Interviewer: The target is an unannotated protein from Actinomycetes, possibly a single domain of it: MEYSAAKKIFDVNVMATMRWTKKVTESWMGSNEGAVVNVASLAGIKPETGIGMYGVSKAALFQLTRQLAVELGPNIRVNAVAPAVVKTRFAEKLFVGQEEELAKRYAVGRLGEPEDVAAAVAFLGSSDAAWITGQILTLDGGVTLTGGF

The starting design is an antibody Fv: VH: QVHLVQSGSELKKPGASVKVSCKASGYTFTGYLMKWVRQAPGQGLEWMGWISTVTGKPAYAQGFTGRFVFSLDTSVDTAFLEISSLKTEDTGIYYCATNPPLMLDGVFIFYKNIAVWGRGTLVTVSS VL: QSVLTQPPSASGTPGQSVNISCSGSSSIIRGNFIYWYQQLPGTAPKLLIYRNNNRHSGVPDRFSGSKSDTSASLAISGLRSEDEADYYCATRLGSSGSWLFGGGTKLTVL

How does it sit on the target?

Designer: It has no placement we can trust. All structures and effects on binding here are computed, not measured. Numbering runs sequentially along each chain rather than by an antibody scheme.

Interviewer: The opening round pairs VH D105E with VL G97E. What happens?

Designer: Predicted affinity rises, and this becomes the parent sequence, the base for further substitutions. The longer acid in CDR-H3 grazes target Ala16 and Trp20, while the new glutamate in CDR-L3 brushes target Ser127. Such faint contacts hardly explain the gain, and neither substitution can be credited alone.

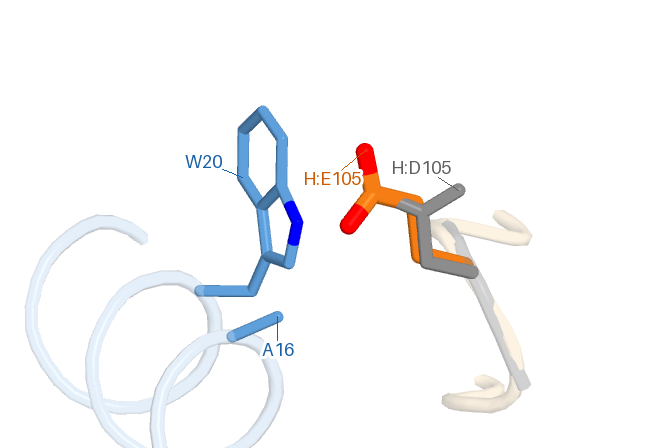
VH D105E near target Ala16 and Trp20, with the old side chain gray, the new one orange and target residues blue. The close-ups each come from a single predicted structure, whose polar contacts are dashed; only those that persist from model to model count as bonds in the text.

Interviewer: What about VH G31R/K57R?

Designer: The pair raises predicted affinity and joins the parent sequence. VH position 31 only skims target Ala122 before and after. In CDR-H2, Lys57 has no steady partner, whereas Arg57 forms a salt bridge with target Asp128, perhaps through its longer reach. VH Lys112 also settles against target Gly34.

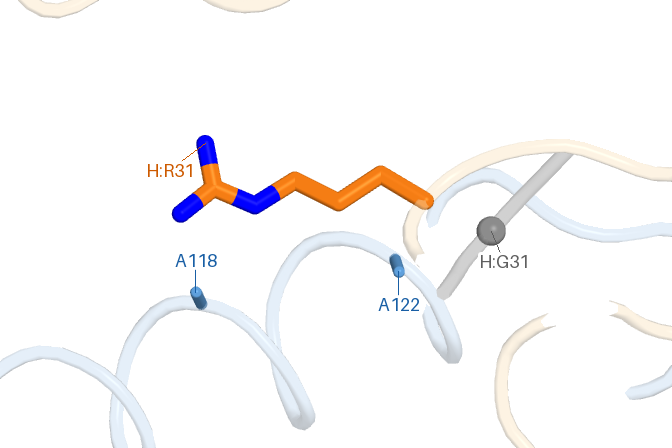
VH G31R beside target Ala118 and Ala122.

Interviewer: And VH Y111F with VL Y50F?

Designer: Predicted affinity holds about level, so the parent sequence stays. Both rings lose a hydroxyl. VH Phe111 keeps target Trp28 and adds Asn32, while VL position 50 goes from grazing target Asn32 to lying against Gly30, Ser31 and Asn32. The extra contacts bring no evident benefit.

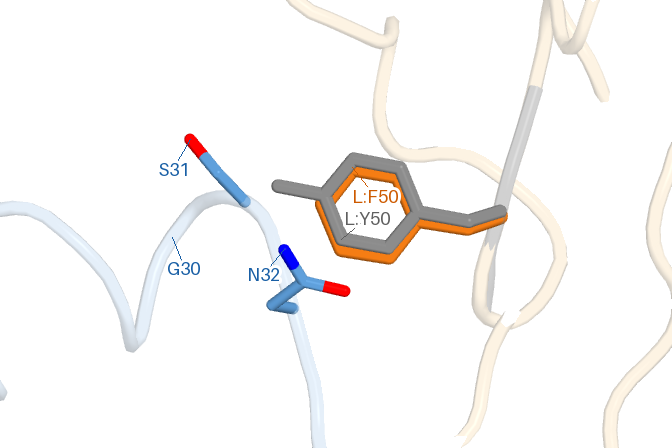
VL Y50F with target Gly30, Ser31 and Asn32, the old binder overlaid on the new pose.

Interviewer: How does VH Y111L with VL E97G fare?

Designer: Predicted affinity falls, and both are dropped. VH Leu111 still meets target Trp28, but VL Gly97 loses the glutamate's packing against target Ser127. The binder shifts, gaining some contacts but giving up others along target Asn32 to Gly34. Either smaller residue could be responsible.

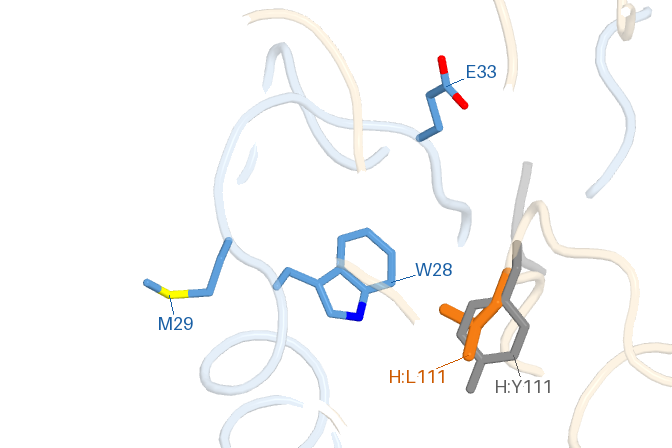
VH Y111L with target Trp28, Met29 and Glu33.

Interviewer: What does VH T55S do alone?

Designer: It leaves predicted affinity about the same and is not kept. Neither residue holds a steady target contact, so the lost methyl group seems to matter little.

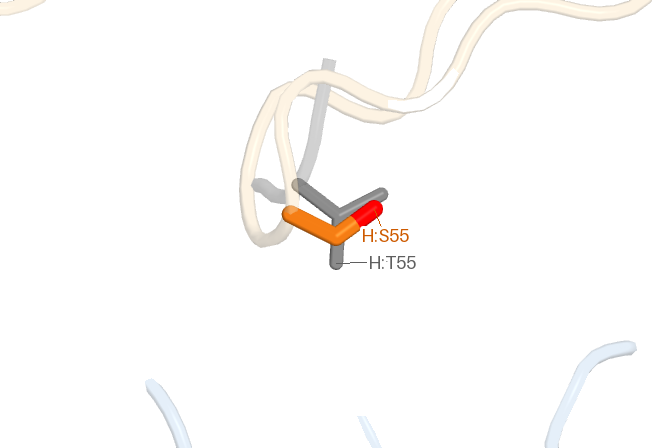
VH T55S, with no target residue near enough to draw.

Interviewer: Then VH F110W with VL Y35I?

Designer: Predicted affinity falls sharply, with no reliable pose left. In the parent sequence, VH Phe110 makes a backbone hydrogen bond with target Ala35 and nestles among Ala35, Val37, Val121, Ala122 and Gly125. Tryptophan may be too bulky for that nonpolar patch. VL Tyr35 has no steady contact here, though its replacement could contribute.

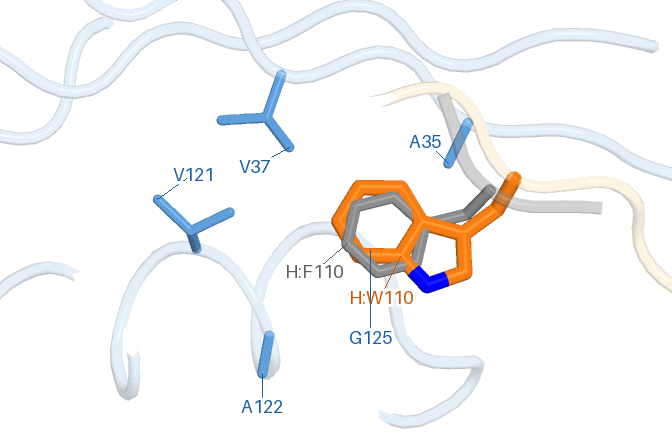
VH F110W among target Ala35, Val37, Val121, Ala122 and Gly125.

Interviewer: What comes of VH I109V with VL R51I?

Designer: A fall in predicted affinity, so neither is kept. VH Val109 retains target Val24 and adds Trp28. VL position 51 trades target Ser31 and Asn32 for Trp28, and VH Lys112 comes off target Glu33. Arginine may suit that polar loop better, but the two effects are not separated.

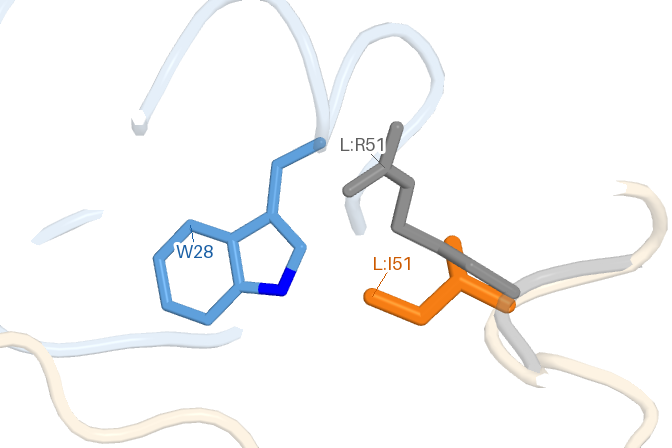
VL R51I near target Trp28, the old binder overlaid on the new pose.

Interviewer: And VH G106R/F110L?

Designer: Predicted affinity falls steeply, and the placement becomes uncertain. VH Gly106 normally hydrogen-bonds to target Val39, backbone to backbone, an approach that may leave no room for arginine. Leucine might also fill the VH Phe110 site less well than a flat ring. The parent sequence stands.

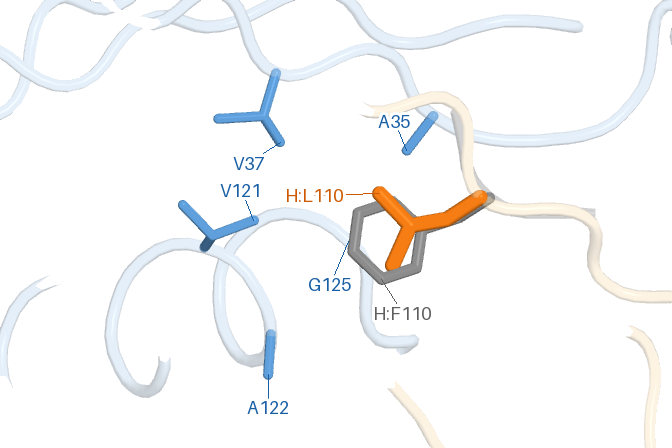
VH F110L with target Ala35, Val37, Val121, Ala122 and Gly125.

Interviewer: How about VH L104G/G106A?

Designer: This brings a large fall in predicted affinity, without a dependable pose, and is discarded. Glycine removes the VH Leu104 side chain that rests on target Trp20, while even alanine's methyl might disturb the backbone bond to target Val39. Either could account for it.

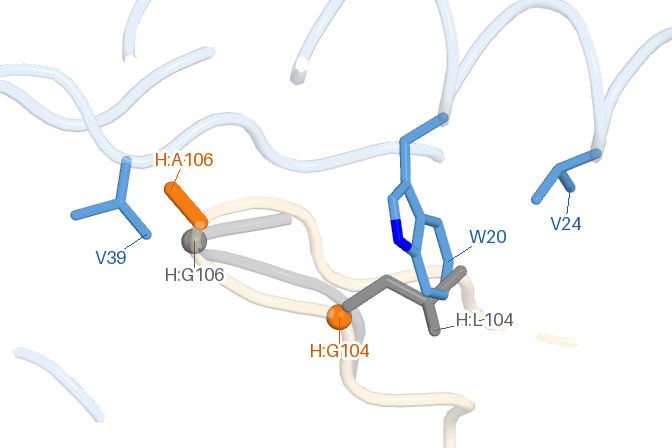
VH L104G/G106A with target Trp20, Val24 and Val39.

Interviewer: What does VH F110N do by itself?

Designer: Predicted affinity falls heavily, and no credible pose remains. This isolates VH Phe110, which stays. Small, polar asparagine is presumably a poor partner for the target's valines and alanines. The tryptophan and leucine designs also fit a need for phenylalanine's shape, although both carry another substitution.

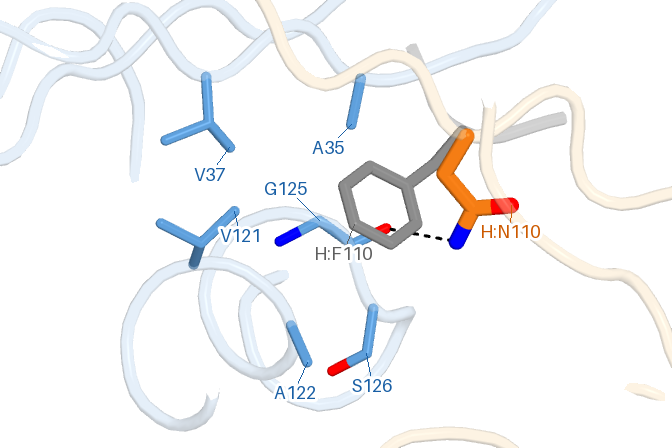
VH F110N with target Ala35, Val37, Val121, Ala122, Gly125 and Ser126.

Interviewer: And VH G106W/F110W?

Designer: Predicted affinity falls far below that of the parent sequence, which is retained. No pose is convincing. The large rings plausibly crowd the places where CDR-H3 bonds to the backbone of target Val39 and Ala35.

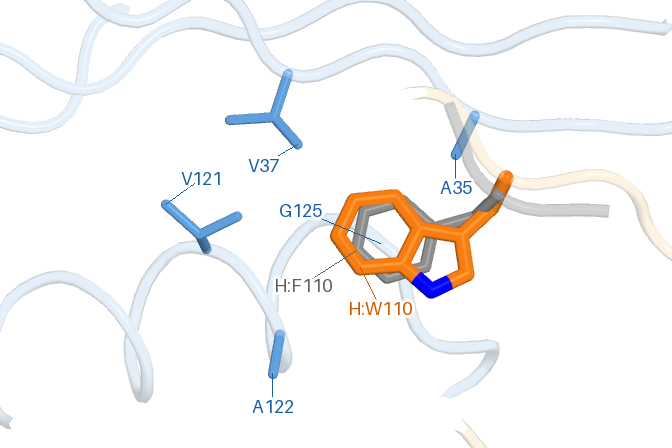
VH F110W beside target Ala35, Val37, Val121, Ala122 and Gly125.

Interviewer: What happens with VH K112N?

Designer: Predicted affinity rises, and asparagine enters the parent sequence. The lysine lies against target Glu33 and Gly34, but close to the like charge of target Arg77. Asparagine probably relieves that repulsion, and it hydrogen-bonds to the backbone of target Gly125. Elsewhere, VH Val54 gains target Ala118, VL Tyr50 meets target Asn32, and VL Arg51 hydrogen-bonds to target Asn75.

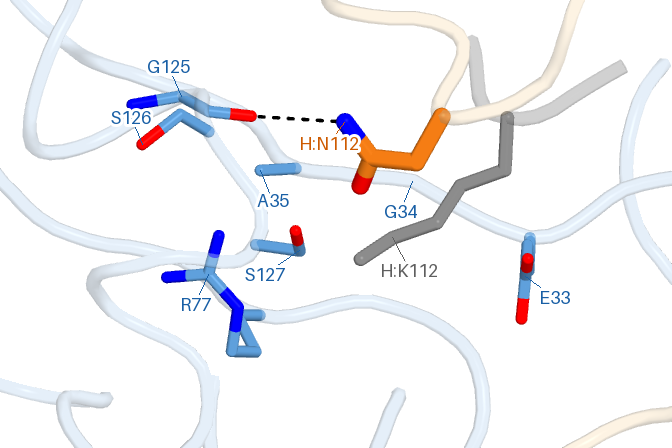
VH K112N with target Glu33, Gly34, Arg77, Gly125 and their neighbors.

Interviewer: And VH T30V?

Designer: Predicted affinity falls sharply, so threonine stays. It has no steady contact, whereas valine presses on target Ala122. However, VH Val54 loses target Ala118 and Ala119, and VH Asn112 loses its bond to target Gly125. The new hydrophobic contact seems to come at the expense of better ones.

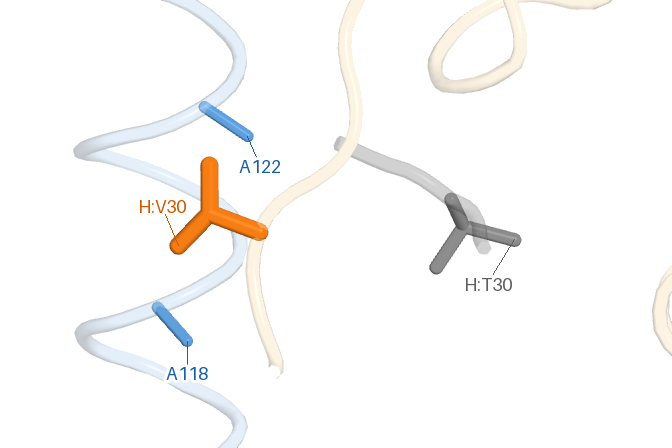
VH T30V with target Ala118 and Ala122, the old binder overlaid on the new pose.

Interviewer: How does VH Y32L with VL F33Y turn out?

Designer: The fall in predicted affinity is large, and the pair is set aside. VH Leu32 loses the tyrosine's packing against target Ser126. VL position 33 exchanges packing against target Glu33 for a hydrogen bond to Asn75. VH Val54 also leaves target Ala118, and the VH Asn112 bond to target Gly125 breaks.

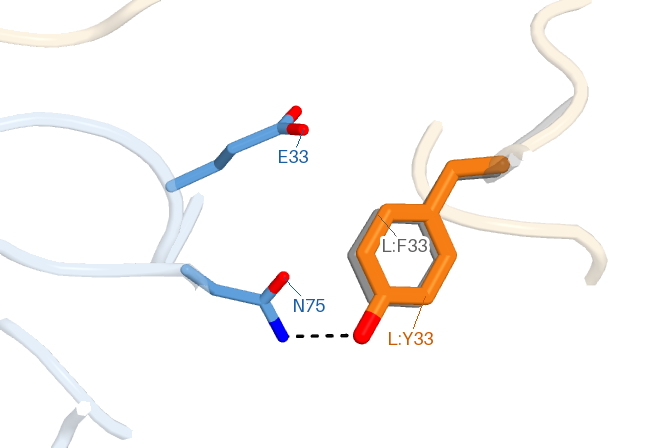
VL F33Y with target Glu33 and Asn75, the old binder overlaid on the new pose.

Interviewer: And VL F33Y alone?

Designer: Predicted affinity is essentially unchanged, so phenylalanine remains. Tyrosine only brushes target Glu33, yet is tolerated. That points to VH Y32L, alone or in combination, as the cause of the previous round's loss.

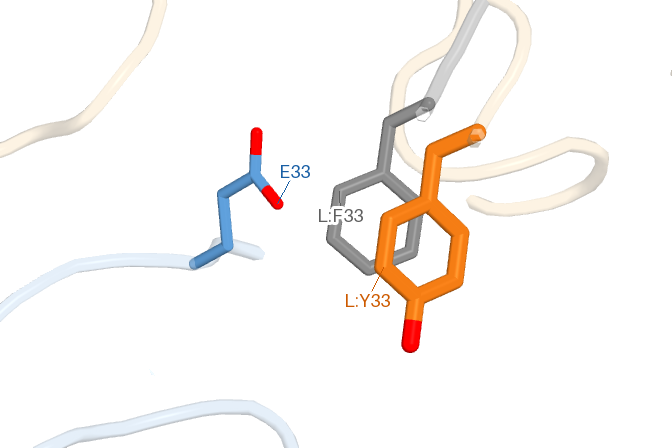
VL F33Y beside target Glu33.

Interviewer: What about VH T55S with VL R92Y?

Designer: Predicted affinity falls, and the parent sequence stands. VL Arg92 forms a salt bridge with target Glu33 and rests on Ser127, while neutral tyrosine merely grazes Glu33. The binder shifts: VH Ser52 and Ser55 hydrogen-bond to target Asp128, but contacts with target Ala118, Ala119 and Gly125 are lost. Since VH T55S alone is neutral in an earlier round, losing the arginine is the likelier cause.

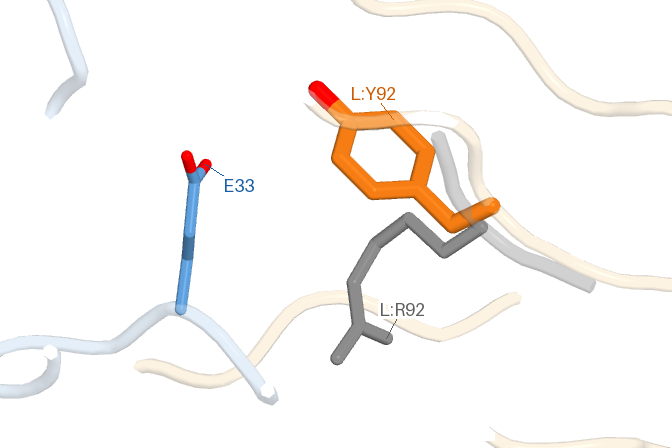
VL R92Y near target Glu33, the old binder overlaid on the new pose.

Interviewer: And VL Y50L/S96H?

Designer: Predicted affinity rises, and both are carried forward. VL Tyr50, a framework residue, hydrogen-bonds to the backbone of target Ser31 and Asn32, whereas leucine just skims target Gly30. VL position 96 only brushes target Asp128 either way, and VL Arg51 comes off target Glu33. The contacts do not explain this gain.

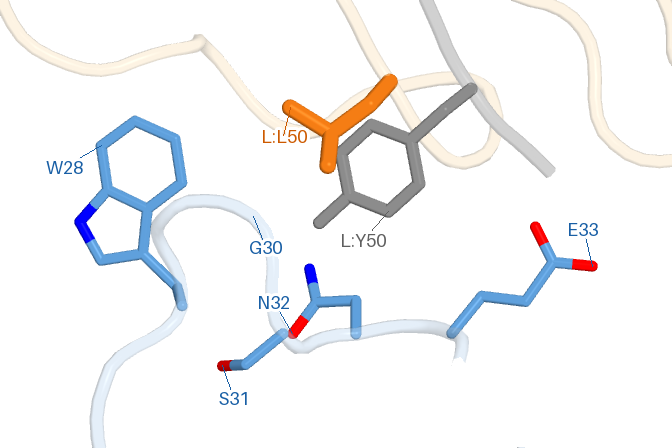
VL Y50L with target Trp28, Gly30, Ser31, Asn32 and Glu33.

Interviewer: Which design comes out best overall?

Designer: The one carrying VH G31R/K57R/D105E/K112N and VL Y50L/S96H/G97E. Its predicted affinity is far above the start's, though the modelled interface is only moderately certain. Its sequence is: VH: QVHLVQSGSELKKPGASVKVSCKASGYTFTRYLMKWVRQAPGQGLEWMGWISTVTGRPAYAQGFTGRFVFSLDTSVDTAFLEISSLKTEDTGIYYCATNPPLMLEGVFIFYNNIAVWGRGTLVTVSS VL: QSVLTQPPSASGTPGQSVNISCSGSSSIIRGNFIYWYQQLPGTAPKLLILRNNNRHSGVPDRFSGSKSDTSASLAISGLRSEDEADYYCATRLGSHESWLFGGGTKLTVL

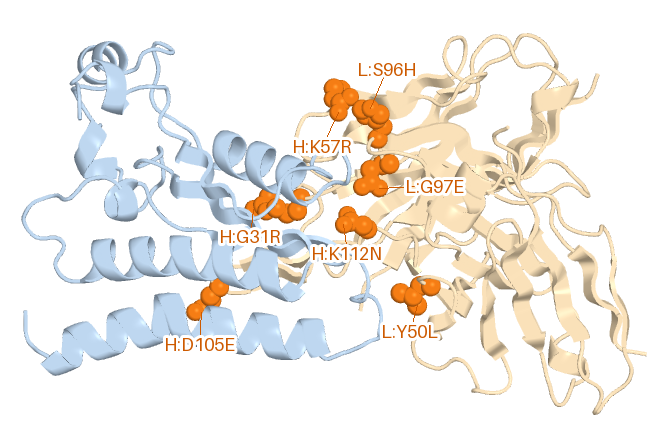
The final complex, with the target pale blue, the binder pale orange and side chains that differ from the start as orange spheres.

Interviewer: So what does this target want from a binder?

Designer: The predictions favor a CDR-H3 that runs along a target strand, with VH Gly106, Phe108 and Phe110 bonding to the backbone of target Val39, Val37 and Ala35. Phenylalanine at VH 110 has the clearest support. Glycine at VH 106 also looks important, though it is never changed alone. Nonpolar VH Leu104, Val107 and Ile109 cover target Trp20, Thr17 and Val24, while VH Val54 covers target Ala118 and Ala119.

Around that core, they favor matched polar partners: neutral VH Asn112 at target Gly125, positive VL Arg92 at target Glu33, VL Arg51 at target Asn75 and VL Glu97 at target Ser127. They argue against crowding the paired backbones, putting lysine near target Arg77, and making peripheral substitutions that pull VH Val54 and Asn112 off their partners, even when those add a contact of their own.